# Side-chain swaps in a minibinder against serine--tRNA ligase

The target was serine--tRNA ligase from Nitrospinota, possibly a single domain of it.

Target sequence: MSGLKSSWELSLERSDDLVPELKSKKKLTKKQKDQIAEVRKDFAAQVADRDVTMQDKVRKLSDRVPPEEVADAKMKLEAQFRDDKQSLEEEMEKEIESIRSSK

Starting binder sequence: NKLKKLLKKIIKILIKILDIIEKAEFAADDAEFAVKMANGNSKKGKEQLKIIKEIKKELDRLYKITRMKILIVAEKLHQ

The predicted pose of the binder on its target:
């Protein structure tokens, strides 16, 4: 009795057998979704922190560099932020993929 | 044959749709968190959470429909 599968479950098994690529595309469990949500929240918080720090440095540029250097300095700060965000995103995606592969 | 090639292409498109549905689910979860942090207990916040819940329900329905379409096409491919 408890070993019987629903029509939906049988359909998923059949499609997985016919299209093996789907096995890596399994719908996430609630536990996996909760774990991914935590990872995504942590990433968003880290990006927001880097963004605020970068914006503060940009706001203070006119007090710290000659006027003719402000545009170039701003571009460097923005580039550093983009690189930092990309690194954080890569860490996030790696952690999400680890969670997807867990049982 | 040409029919089998077409069916394989349709399956690839349907799998991409599953990826899009998953990304939409992540976005809905992000929105839910943002609403809860800003004003989840207010009348407006509770209404926004209701809308997000309805969106998640529709995404689940689309996931099931998409999986059934994959099965139908895959069965034709393997006949």

All structures and binding effects described here were computed rather than measured.

## H78I

The predicted binding outlook for H78I was neutral. On the binder's second helix, H78 had rested against target L18 and hydrogen-bonded to its backbone. Isoleucine gave up the bond but kept the nonpolar contact, which suggested that the bond added little. The starting design remained the baseline.

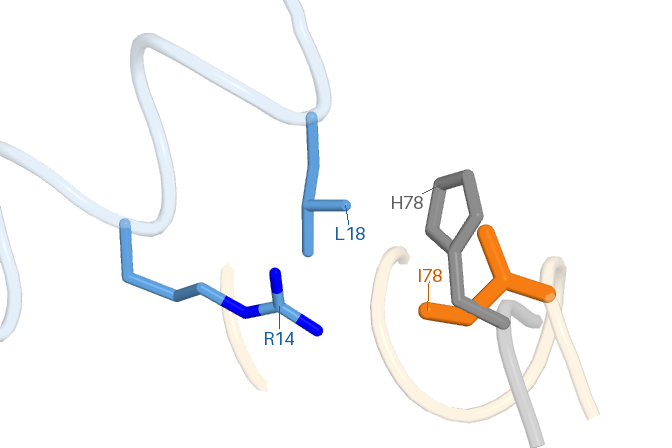
H78I beside target R14 and L18, with the old side chain in gray, the new one in orange and target residues in blue. Here and below, any dashes link polar atoms that lie close in one sampled model; a bond that most other predictions lack is treated as absent in the text.

## R67Y

The R67Y swap was predicted to leave the binder far less able to bind. R67, on helix 2, had lain against target W8, L12 and L22, hydrogen-bonded to S15 and formed a salt bridge with D16. The mutant could not be placed reliably on the target, plausibly because a rigid, neutral ring could not replace arginine's flexible stem and charged tip. The swap was dropped.

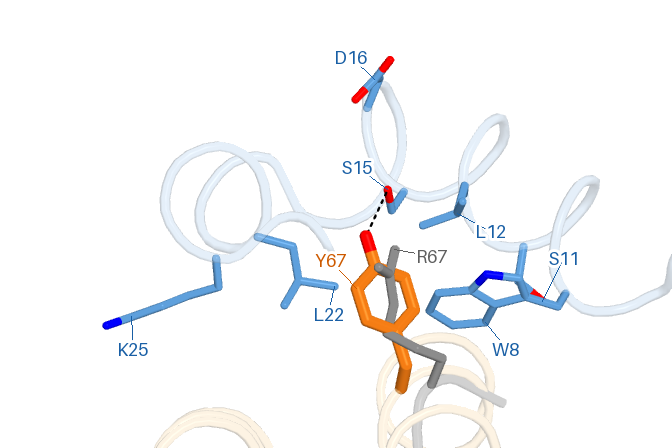
R67Y with target W8, L12, S15, D16 and L22.

## K64N

In the computational screen, K64N was predicted to weaken binding. Lysine and asparagine each touched target W8 from helix 2, although the shorter, polar asparagine may have covered the ring less well. Farther away, binder E25 lost its salt bridge to target K33. The baseline kept K64.

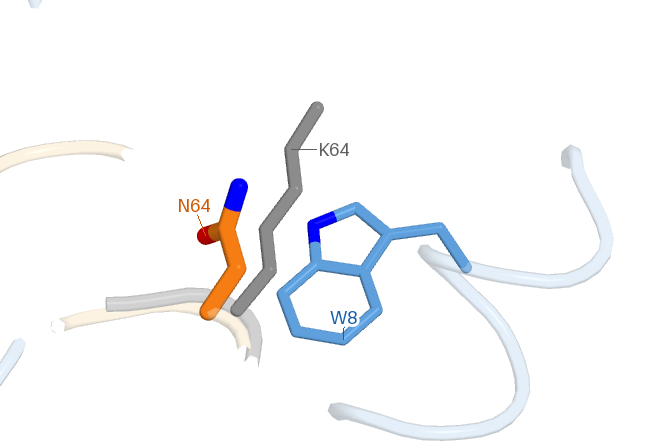
K64N next to target W8.

## L71Q

With L71Q, predicted binding went down sharply. L71 had nestled against target S11, R14 and S15 from helix 2. No trustworthy arrangement emerged for the mutant, so its contacts were unknown. A likely cause was the cost of burying a polar amide where leucine had fitted, and the swap was discarded.

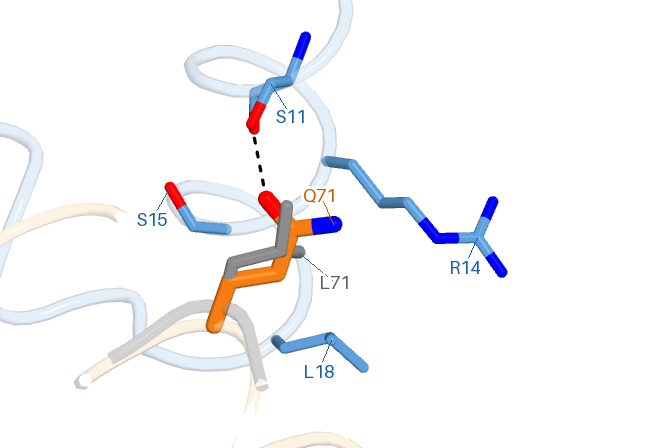
L71Q among target S11, R14, S15 and L18.

## F26N

Modelled engagement of the target intensified with F26N. On helix 1, F26 had leaned on target L28, I36 and R40. Asparagine instead met target R100, hydrogen-bonding to it through side chain and backbone.

The neighbors rearranged as well. Binder D29 formed a salt bridge with target R40, binder D30 replaced E22 as the partner of target R100, and binder F33 moved from target K41 to R40. Binder E25 lost its bridge to target K33. Removing the bulky, hydrophobic ring may have let this acidic stretch settle against the target's arginines. F26N became the baseline.

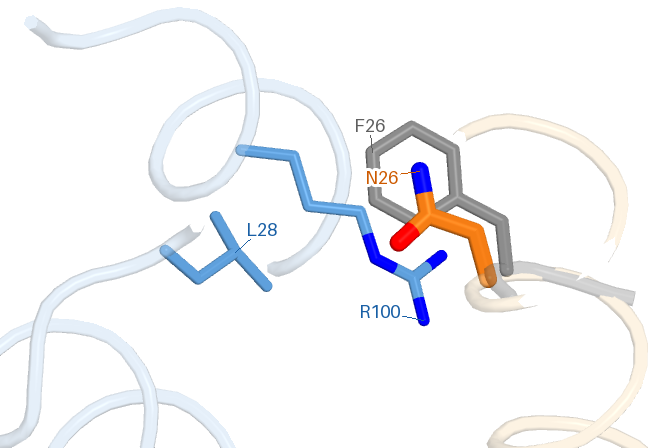
F26N with target L28 and R100, the old binder superimposed on the new pose.

## E22L

Mutant E22L showed enhanced binding in the prediction. In the new baseline, E22 on helix 1 had only grazed target K26, whereas leucine lay against target K25 and K27. Lysine carries a long hydrocarbon stem beneath its charge, and leucine probably took advantage of that surface.

Binder L18 also took over from I15 in packing against target K25, and binder E25 and D29 gained salt bridges to target K33. Binder N26 lost its hydrogen bonds to target R100, so these were apparently dispensable. F26N/E22L was carried forward as the baseline.

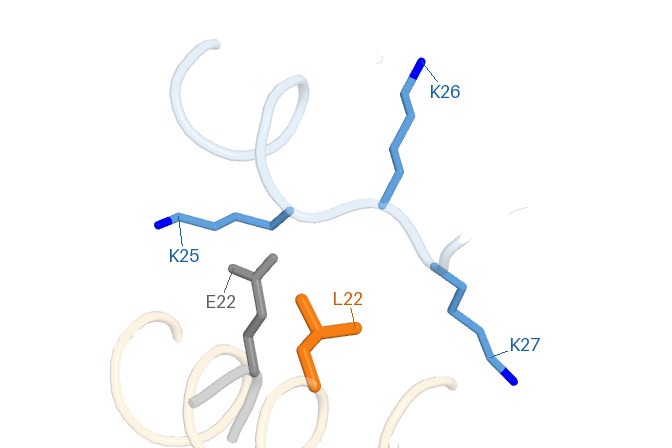
E22L alongside target K25, K26 and K27.

## Y63K

The computed binding outlook for Y63K was strongly negative. From helix 2, Y63 had spanned target W8 and K27 and hydrogen-bonded to the backbone of K25. Lysine merely brushed target K27, and binder E25 lost its bridges to target K27 and K33. Losing the ring and adding positive charge beside a lysine-rich loop could each have contributed. The baseline stood.

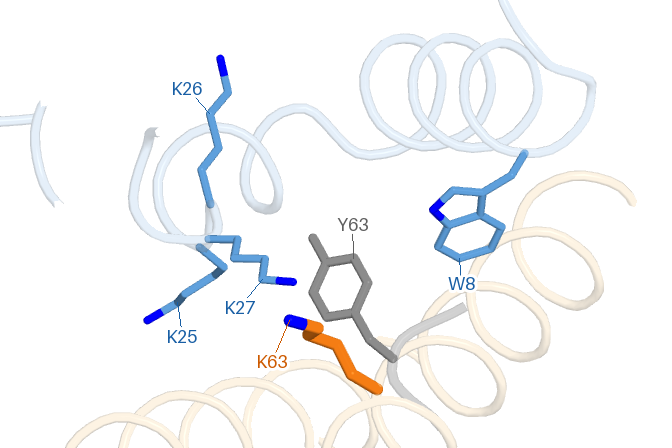
Y63K with target W8, K25, K26 and K27.

## K64M

The K64M mutant was expected to bind about as well as the baseline. Methionine preserved the contact with target W8, although binder E25 lost its bridge to target K27. Taken with K64N, this suggested that a long side chain mattered more here than a positive charge. The swap was not adopted.

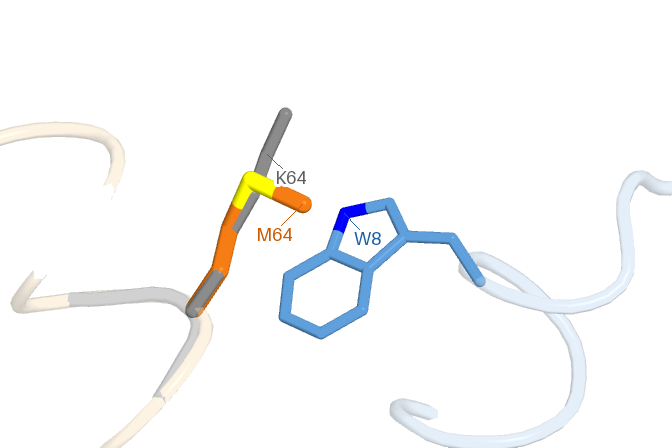
K64M next to target W8.

## R67Y on the F26N/E22L baseline

Screened on this baseline, R67Y was again predicted to weaken binding greatly. The binder shifted, and position 67 left the site around target W8, S15 and D16. Tyrosine instead touched target A48 and hydrogen-bonded to D51, while binder Y63 lost target W8. The new contacts evidently did not make up for the arginine's network, and R67 stayed.

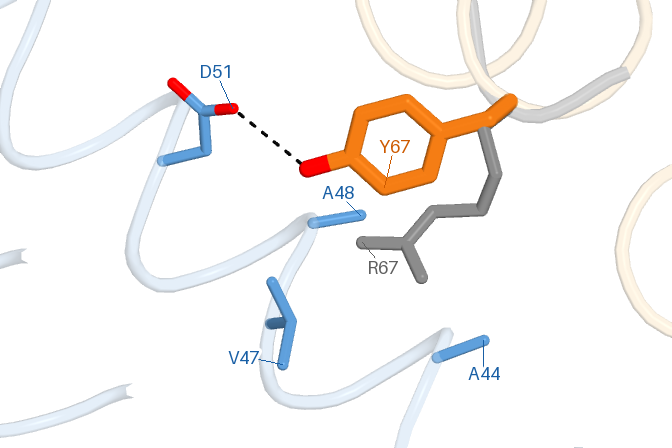
R67Y with target A44, V47, A48 and D51, the old binder superimposed on the new pose.

## A74R

With A74R, predicted binding stayed about level. A74, on helix 2, had touched target L18. Arginine kept that contact, added a hydrogen bond to the same residue's backbone and reached target V19. Changes elsewhere were mixed, and the loss of the bridges from binder E25 and D29 to target K33 may have offset the gains. The baseline kept alanine.

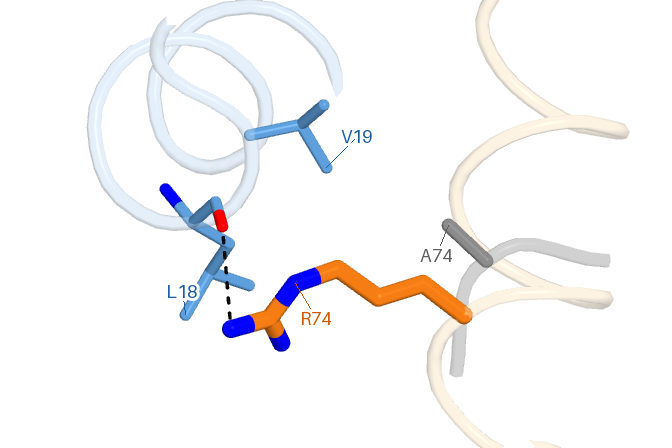
A74R beside target L18 and V19.

## N26H

Computed engagement of the target persisted essentially unchanged with N26H. Histidine rested on target R100, as asparagine had, and also reached target L28. Since asparagine had outperformed phenylalanine, the position seemed to suit a polar residue of modest size, with no evident reward for touching target L28. N26 was retained.

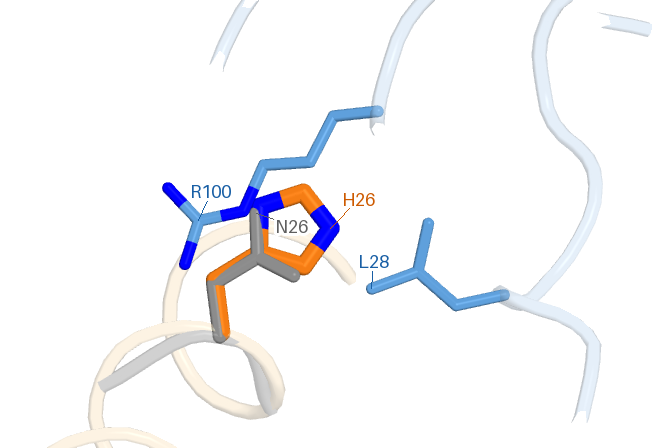
N26H with target L28 and R100.

## E25R

Mutant E25R had diminished binding in the model. E25, on helix 1, had formed salt bridges with target K27 and K33. Arginine removed them and put a positive charge near target K33, which also lost its bridge to binder D29. Turning attraction into repulsion was the likely cause, and the swap was rejected.

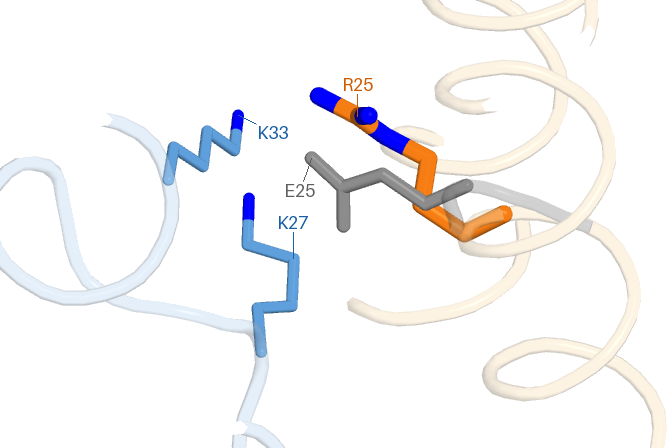
E25R with target K27 and K33.

## E75H

For E75H, the predicted binding outlook was negative. Near the end of helix 2, E75 had paired with target R14, while histidine, which is mostly uncharged at neutral pH, lay against target L18. Binder M68 also lost target W8. New hydrogen bonds from binder R67 to the backbone of target L22 and K25 apparently could not compensate, so the baseline was unchanged.

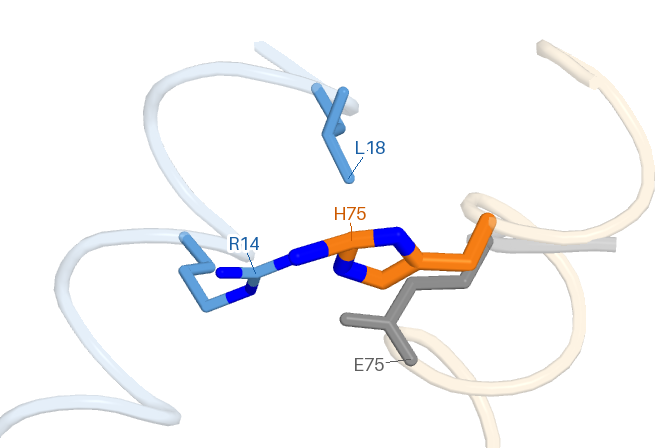
E75H near target R14 and L18.

## I70Y

The I70Y swap was predicted to leave the binder much less able to bind. I70 had touched target L22 from helix 2, and tyrosine reached target V19 as well. However, binder Y63 and R67 came away from target W8, and binder I15 from target E21. The larger ring may have wedged the surfaces apart, and isoleucine was kept.

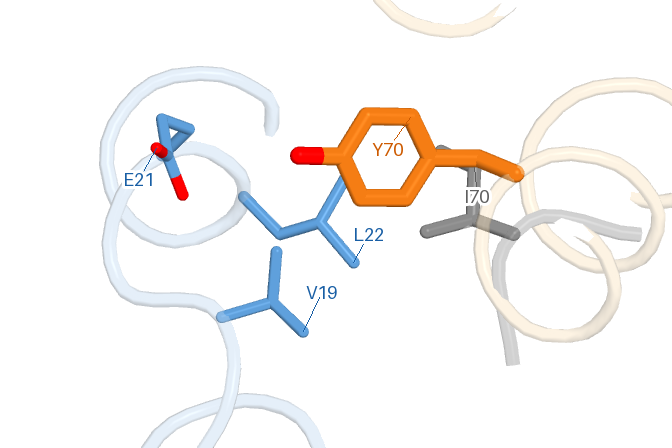
I70Y among target V19, E21 and L22.

## Y63I

The screen predicted weaker binding for Y63I. Isoleucine still lay against target K27, but lacked tyrosine's contact with target W8 and its hydrogen bond to the K25 backbone. Binder E25 again lost its salt bridges. The penalty was smaller than for Y63K, perhaps because isoleucine preserved some packing and added no charge. Y63 remained in the baseline.

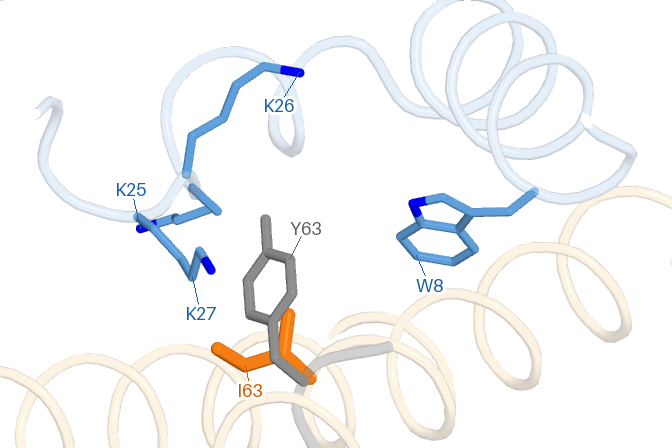
Y63I with target W8, K25, K26 and K27.

## L22N

With L22N, modelled binding went down. Asparagine traded the binder leucine's packing against target K25 and K27 for a hydrogen bond to the K25 backbone, and binder E25 lost its bridge to target K27. Leucine had now outdone glutamate and asparagine, supporting the inference that this position favored nonpolar contact. The swap was set aside.

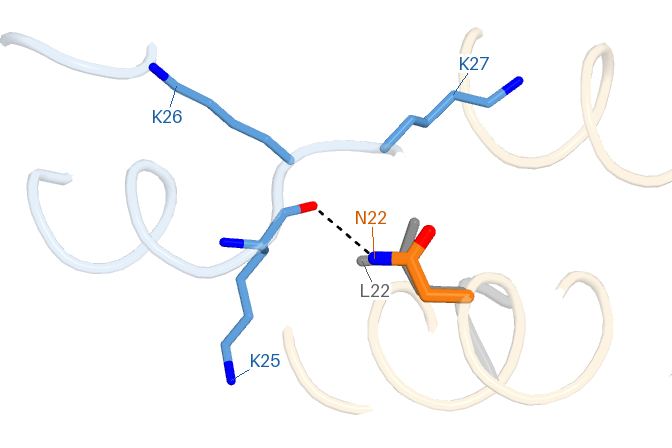
L22N alongside target K25, K26 and K27.

## The final design and what the target favored

The best design was F26N/E22L, which had a confidently modelled interface and was predicted to bind far better than the start.

Final binder sequence: NKLKKLLKKIIKILIKILDIILKAENAADDAEFAVKMANGNSKKGKEQLKIIKEIKKELDRLYKITRMKILIVAEKLHQ

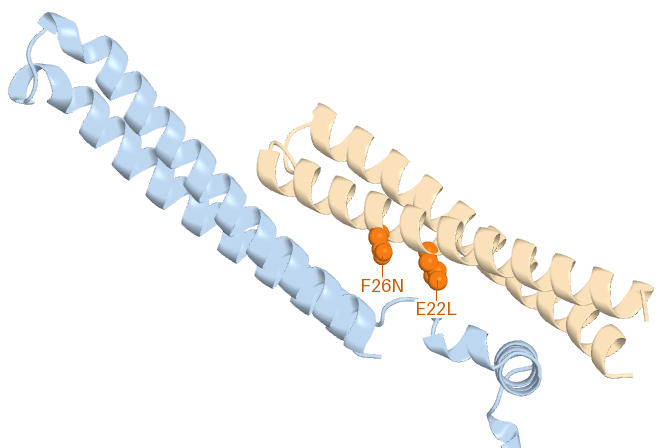
The whole final complex, with the target in pale blue, the binder in pale orange and the side chains changed by F26N/E22L as orange spheres.

On binder helix 2, the predictions favored keeping the residues around target W8 and its helix. These were arginine at 67 to reach target S15 and D16, tyrosine at 63 to span target W8 and K27, and aliphatic side chains at 70 and 71. They also favored an acid at 75 opposite target R14 and a long side chain at 64. Binder positions 74 and 78 tolerated the swaps tried, without benefit.

On binder helix 1, the predictions favored leucine at 22 against the target's lysine stems and a modest polar residue at 26 near target R100. An acid was preferred at binder position 25, facing target K27 and K33. Binder D29 and D30 also paired with this basic surface, although neither was swapped.

The changes to avoid, by these predictions, were positive charge at binder position 25 or 63, loss of the tyrosine at 63, a bulky ring at 67 or 70, phenylalanine at 26, loss of the acid at 75, and a polar amide at 22, 64 or 71.